The target was a 3'-5' exonuclease domain-containing protein from the legume family, Fabaceae.

Target sequence, possibly a single domain: MATVTHRESRFNHDVLTVYLAGDYITVTVTASASVVKRWLSSTLYFSRTFVYFNRLVVGLGVHWTPGGRAPPLDTLQLCVGRRCLIFQLAHANGVPESLRTFLNDPNHTFVGFWNHSDRRKLKYSEYELEMFTDPLDLRLFCENLAQASVVEIVEKCLGFQIFKPSEIGRSMWYNSYLSDEQVTYATVDAYCAFLIGRNIRAWSIG

The binder was a helical miniprotein of 78 residues.

Starting sequence: MEDAFVASFKRGDDPDYDEKTINYLQFLLDGLRDGVGVTKKSAREFRRLLETILANADGNEEIISLANQSLEALDALQ

Predicted structure:
Amino acid sequence: MATVTHRESRFNHDVLTVYLAGDYITVTVTASASVVKRWLSSTLYFSRTFVYFNRLVVGLGVHWTPGGRAPPLDTLQLCVGRRCLIFQLAHANGVPESLRTFLNDPNHTFVGFWNHSDRRKLKYSEYELEMFTDPLDLRLFCENLAQASVVEIVEKCLGFQIFKPSEIGRSMWYNSYLSDEQVTYATVDAYCAFLIGRNIRAWSIG
Amino acid sequence: MEDAFVASFKRGDDPDYDEKTINYLQFLLDGLRDGVGVTKKSAREFRRLLETILANADGNEEIISLANQSLEALDALQ
């Protein structure tokens, strides 16, 4: 079971550690454009050989608070290796140019699950975040999994179980303080997408 | 591979070089142990980068250990 093992509040972000299947994932939760900028800069530095070879895989996810016909996106998650960002769009006062460049870079491969609308939702969101191409839907690249749940996909492709309680998925993502359960939920999605995407060499599919 | 890219792995005046290098090696080793993204060309380039890191480790035991583990993982993929 995925759990938060550490949480620390700082001036303009939280840092958590999420444990999953033997891995410790460092999670940054923020609404601050400057924190996002620093997170992207350090992440691109740590993965720079994969960037150099045009093989960077990024786990991508979004969440919103249920309600209305087209609720605005509340969060954007980006995961590279054991580093995950949860950017709280609902509380941001802007986005850094480096995020726009990152999402619109044709040499990065974004992956996720059940995500055919994510690029459009980001483009028509408040900050008009453009992606060069649609993120890959990992259901379509694992055998006979097009109708599978994320839990089933992760078990088949990675060999471990995860829990995705529907009450967390449908929770209040606009809350400025995200619970440990919300952080875990969002992180596990993005991290598992990253792991599967890297394992199937997603840069060669797109 | 560009000499300028390889040079980015050399120790300059960066006081955070050890921390940054350890974090880089942890990301790389995870990828190499999964066997993902390694070709004959990239294996030579990873080996060149790892040798550059070892030459710049300045006695840091964690850098040396992670770099050697990465070389072993790379050799196992050949």

The site centered on a helical stretch of the target rich in aromatic residues, from Y45 to F53. Target N199, W203 and several arginines, including R55, R82, R198 and R201, completed it. All structures here were computed, and every effect on binding is a prediction drawn from them, not a measurement.

## Trial 1: S42Q+L49I

In the binder's third helix, S42 grazed target R55 and L49 grazed target T49. Mutating both gave a large predicted gain over the start, and this variant became the working design. Q42 lay against target F53 and hydrogen-bonded to R55, while I49 remained marginal. Glutamine's longer reach may have helped, although the mutations were not tested separately.

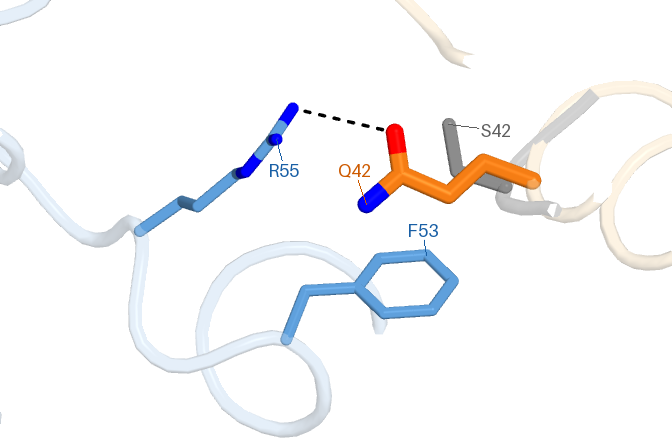
S42Q beside target F53 and R55, with the old side chain gray, the new one orange and target residues blue. Each close-up shows one of several predicted models, with close polar atoms joined by dashes; the discussion ignores those that don't recur across predictions.

## Trial 2: D34A+E45I

Binder D34, in the second helix, formed a salt bridge with target R198, and E45, in the third, rested on target F53. The variant was predicted to bind more tightly, and both mutations were kept. A34 still touched R198, without the salt bridge, and I45 still met F53. A more hydrophobic partner for that ring may have outweighed the lost charge pair.

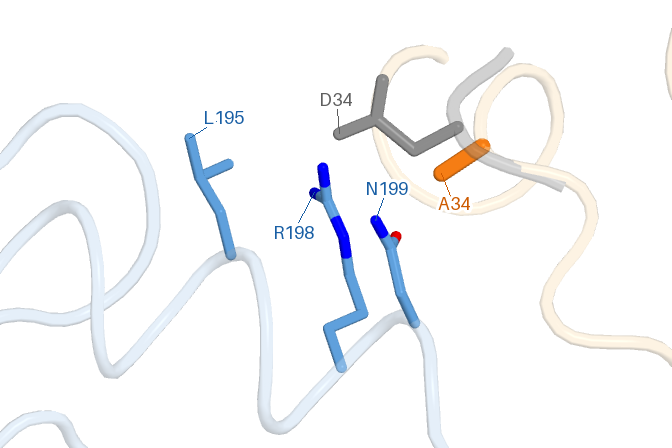
D34A with target L195, R198 and N199.

## Trial 3: F9V

F9, in the binder's first helix, leaned on target R48. Valine scored far below the working design. It hardly reached the arginine, suggesting that a short, branched side chain could not replace the ring's broad surface.

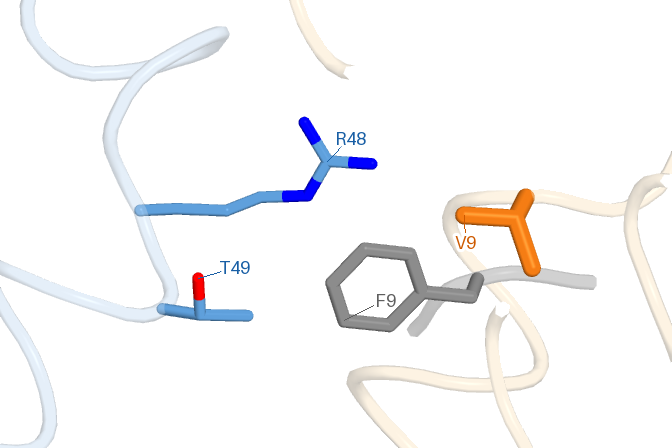
F9V with target R48 and T49.

## Trial 4: E2I

E2, at the start of the binder's first helix, only brushed target Y52 in the working design. Isoleucine brought a large predicted loss, and the binder could no longer be placed reliably. So faint an original contact did not explain the result.

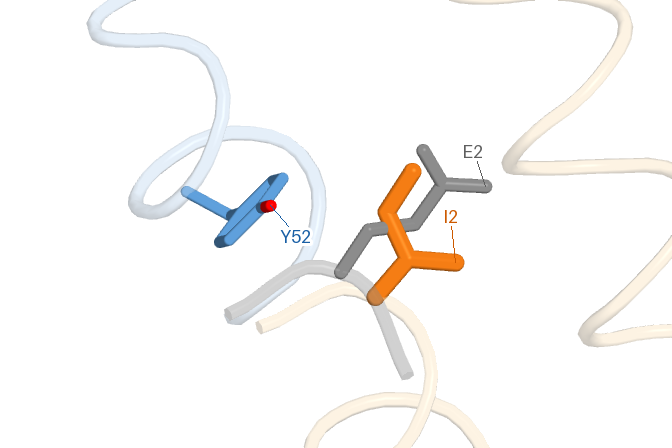
E2I near target Y52, with the variant overlaid on the earlier pose.

## Trial 5: F27N+D30K

In the binder's second helix, F27 nestled among target F46, S47, F50, V80 and G81, while D30 paired with target R82. The double mutant was predicted to bind far more weakly and had no dependable binding arrangement. A polar amide in a largely nonpolar patch, a lysine facing an arginine, or both could have been responsible.

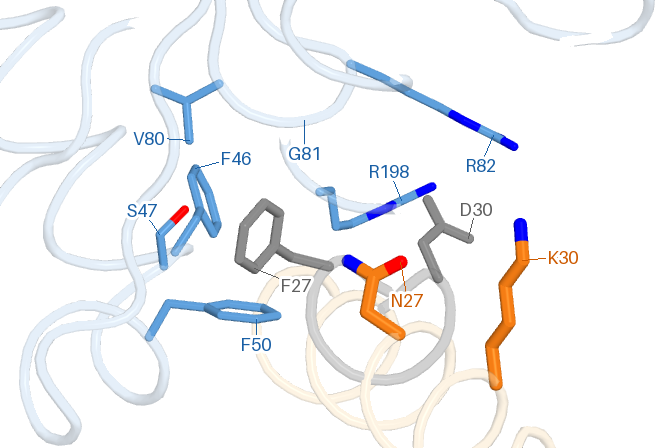
F27N+D30K with target F46, S47, F50, V80, G81, R82 and R198.

## Trial 6: E2G

Glycine replaced binder E2, which lightly touched target Y52. Predicted binding was essentially unchanged, and the working design retained E2. Glycine made a similarly faint contact, so the glutamate side chain seemed dispensable, and the earlier loss probably reflected something particular to isoleucine.

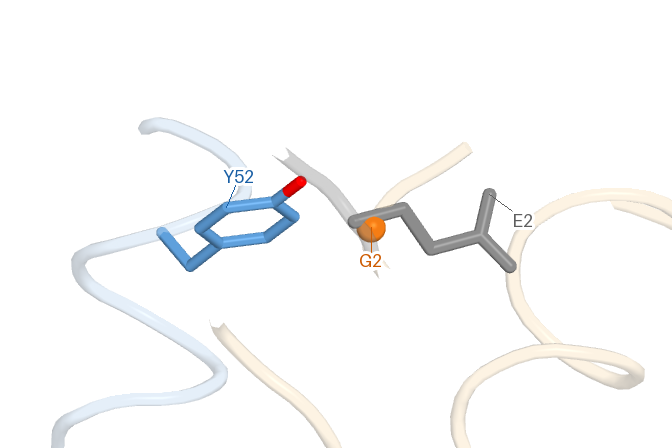
E2G beside target Y52.

## Trial 7: M1L

M1, at the binder's amino terminus, also skimmed target Y52. Leucine scored about level with the working design and was not adopted. It stayed peripheral, and new contacts elsewhere, from binder Y24 to target F46 and binder F27 to target F194, brought no evident benefit.

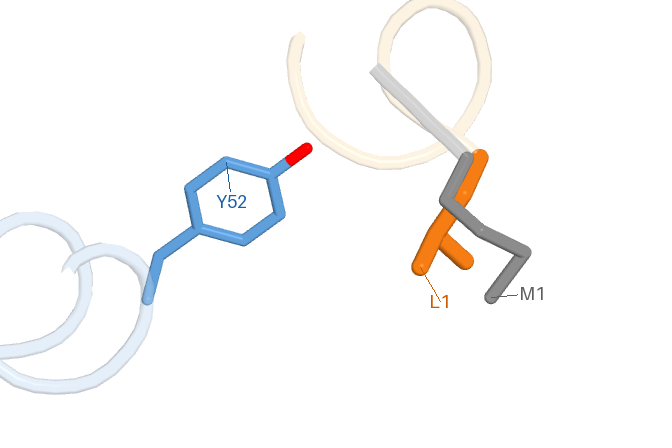
M1L beside target Y52.

## Trial 8: F27V+G37D

Binder F27 occupied the patch around target F46 and F50, and G37, in the loop after the second helix, made a backbone hydrogen bond to target R55. The pair caused a large predicted loss, leaving the binder's position uncertain. Valine might have filled too little space, or aspartate might have strained a loop that relied on glycine's flexibility.

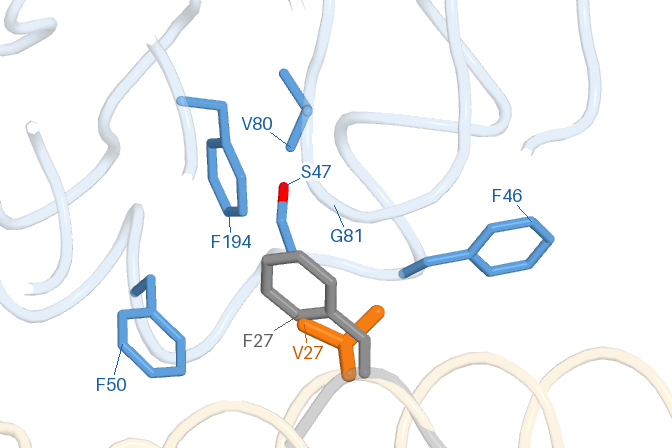
F27V overlaid on the earlier pose, with target F46, S47, F50, V80, G81 and F194.

## Trial 9: F27V

Here valine alone replaced binder F27, whose ring touched target F46, S47, F50, V80 and G81. The variant scored above the working design and took its place. V27 kept the first three contacts, while binder Y24 gained target F46 and binder V36 gained target N199. A smaller hydrophobic residue may have let its neighbors settle closer. The comparison also implicated G37D in the previous loss.

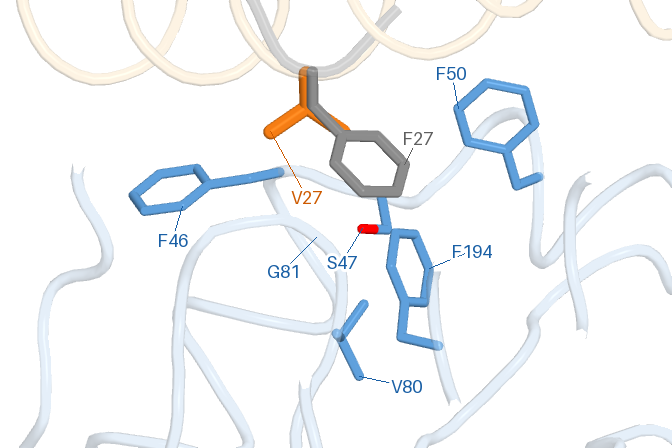
F27V with target F46, S47, F50, V80, G81 and F194.

## Trial 10: L28K

L28, in the binder's second helix, made only glancing contact with target T49 and F50. With lysine there, the binder was predicted to bind much more weakly. It sat differently, with K28 near the like charge of target R120. Repulsion may have contributed, as may the loss of a leucine that supported the binder's own fold.

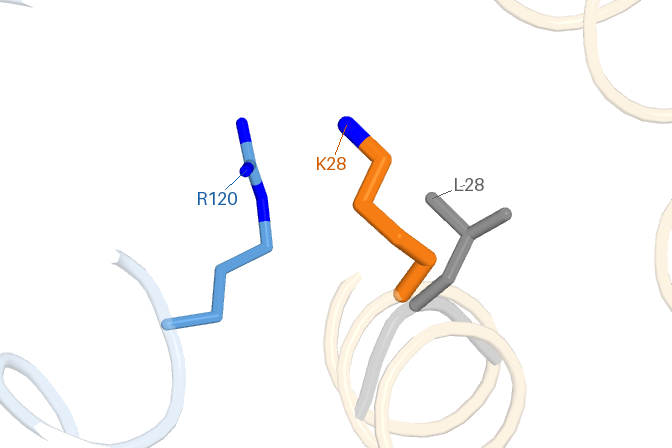
L28K near target R120, with the old binder overlaid on the new pose.

## Trial 11: N23I+V36G

Binder N23, in the second helix, touched target F46. Loop residue V36 lay against target N199 and W203 and made a backbone hydrogen bond to R201. The outcome was a predicted loss. The binder shifted, with I23 meeting target R198 and R201 and G36 holding no consistent contact. Removing valine may have loosened the loop, though its share of the effect was unresolved.

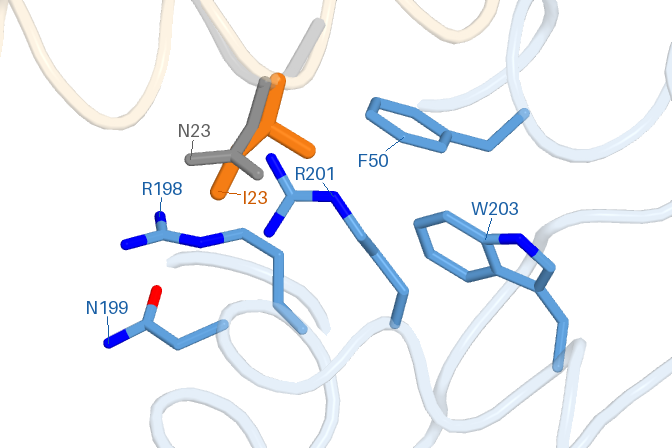
N23I with target F50, R198, N199, R201 and W203, the old binder overlaid on the new pose.

## Trial 12: F5K+V38L

F5, in the binder's first helix, covered target R48, T49 and Y52, whereas loop residue V38 scarcely reached target R55. The variant scored far below the working design and yielded no trustworthy complex. Trading an aromatic ring for a positive charge beside R48 was a plausible cause, but V38L could not be excluded.

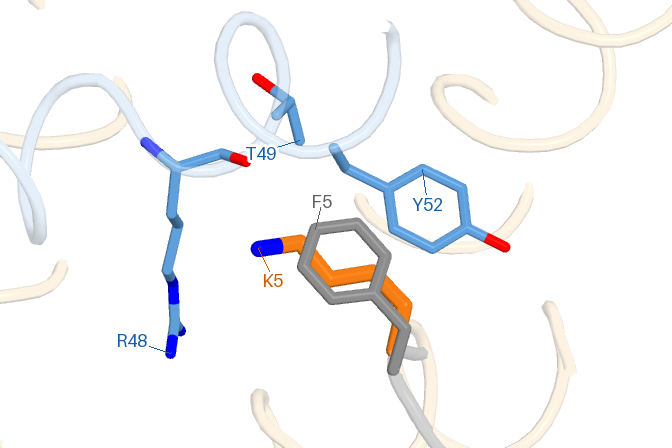
F5K overlaid on the earlier pose, with target R48, T49 and Y52.

## Trial 13: N23H

Histidine replaced binder N23, which rested on target F46. Predicted binding hardly moved, and the mutation was set aside. H23 preserved that contact. Binder F9 gained target T49, while binder Y24 and V27 lost target F46 and F50, respectively. These shifts may have roughly balanced.

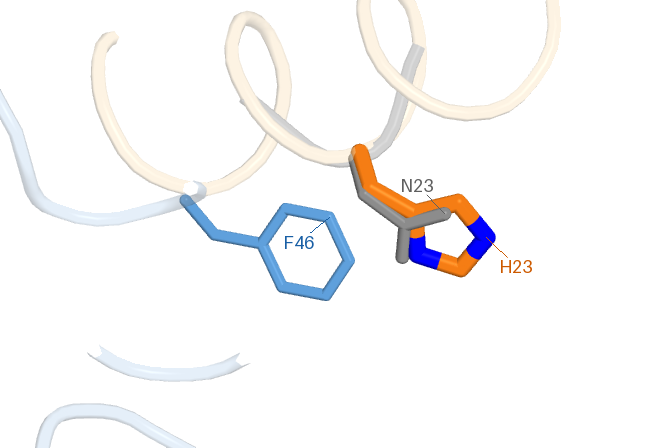
N23H beside target F46.

## Trial 14: F9M+D30N

Binder F9 lay along target R48, and binder D30 formed a salt bridge with target R82. Replacing both produced a large predicted loss, with no well-defined placement. Methionine lacked the flat ring and asparagine the negative charge, and either omission could have mattered.

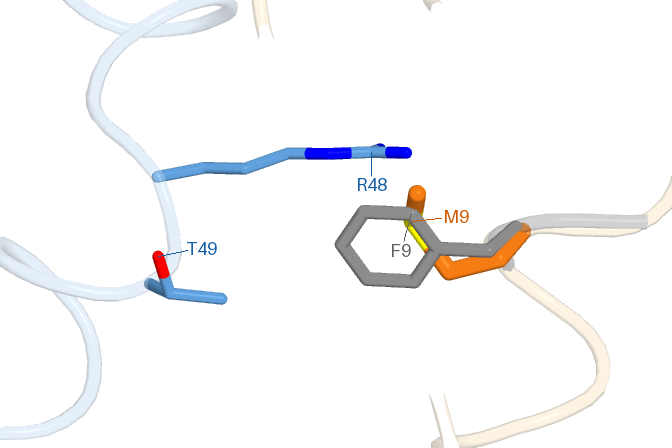
F9M overlaid on the earlier pose, with target R48 and T49.

## Trial 15: V38R

V38, in the binder's loop, was in marginal contact with target R55. The arginine variant was predicted to bind more weakly. R38 pressed against target R201, and binder G37 lost its hydrogen bond to R55. Binder V36 moved from target N199 to F50, and binder Y24 left target F46. Repulsion between the arginines probably displaced the loop.

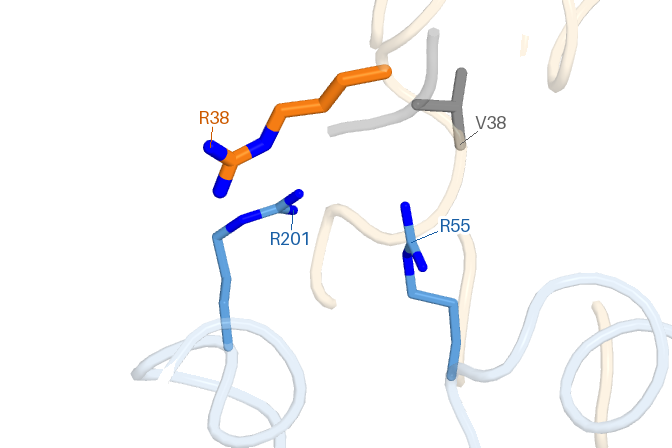
V38R with target R55 and R201.

## Trial 16: N23W+Y24A

In the binder's second helix, N23 touched target F46, while Y24 spanned target F46, R48 and T49 and hydrogen-bonded to T49. The pair scored far below the working design. W23 reached target F46 and R83, but A24 only brushed F46 and R48. Binder K20 gained target F46 and the backbone of binder G35 bonded to target R201, while binder V36 lost target N199. The added contacts apparently could not replace the tyrosine's, although tryptophan's bulk may also have hurt.

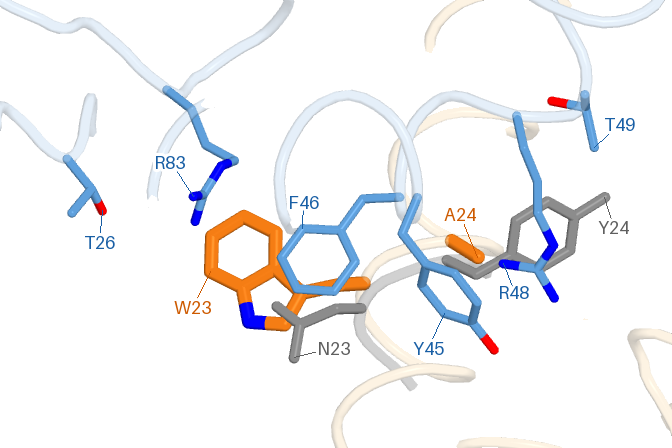
N23W+Y24A with target T26, Y45, F46, R48, T49 and R83.

## Trial 17: K20R+Q42R

Binder K20, in the second helix, rested on target Y45, and binder Q42 met target F53 and hydrogen-bonded to R55. The two arginines brought a large predicted loss, and no reliable pose emerged. A positive charge facing R55 was a likely liability, but neither mutation was tested alone.

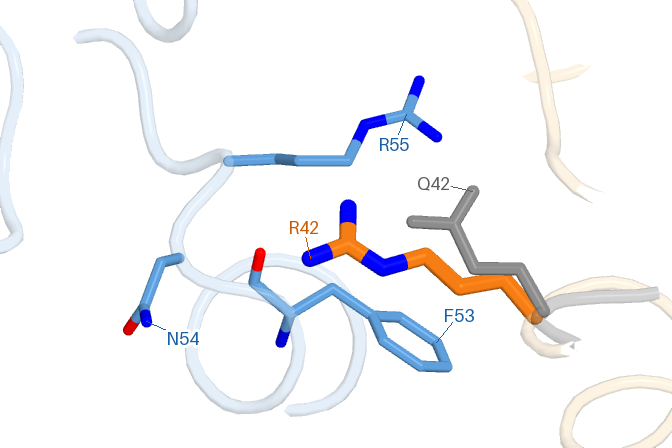
Q42R overlaid on the earlier pose, with target F53, N54 and R55.

## What the predictions favored

The best design was that of trial 9, carrying F27V+D34A+S42Q+E45I+L49I. It was predicted to bind far more tightly than the start, with a confidently modeled interface.

Final sequence: MEDAFVASFKRGDDPDYDEKTINYLQVLLDGLRAGVGVTKKQARIFRRILETILANADGNEEIISLANQSLEALDALQ

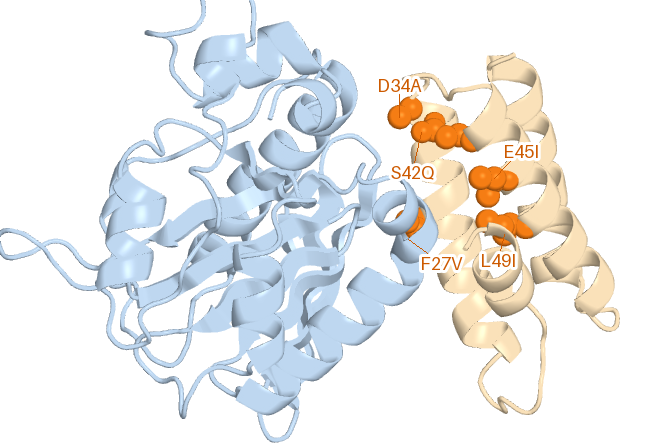
The final complex, with the target pale blue, the binder pale orange and side chains that differ from the start as orange spheres.

The predictions favored aromatic binder residues at positions 5, 9 and 24, against the target helix around R48 and T49, though only F9 was tested alone. Binder position 27 did better with compact, hydrophobic valine than with phenylalanine, and position 23 accepted asparagine or histidine. Binder Q42, I45 and F46 gathered around target F53, with the glutamine also bonding to target R55. The best design retained an acidic D30 opposite target R82, yet did without the salt bridge to target R198. Its loop kept valine at 36 against target N199 and W203, and glycine at 37 for a backbone bond to R55.

The predictions disfavored isoleucine at binder position 2, aspartate at 37, and variants lacking the rings at 5, 9 or 24. Every variant that added a positive charge, at binder position 5, 28, 30, 38 or 42, also scored lower, although several carried a second mutation. This arginine-rich site appeared to want well-fitted hydrophobic surfaces and a few polar partners, with no added positive charge facing it.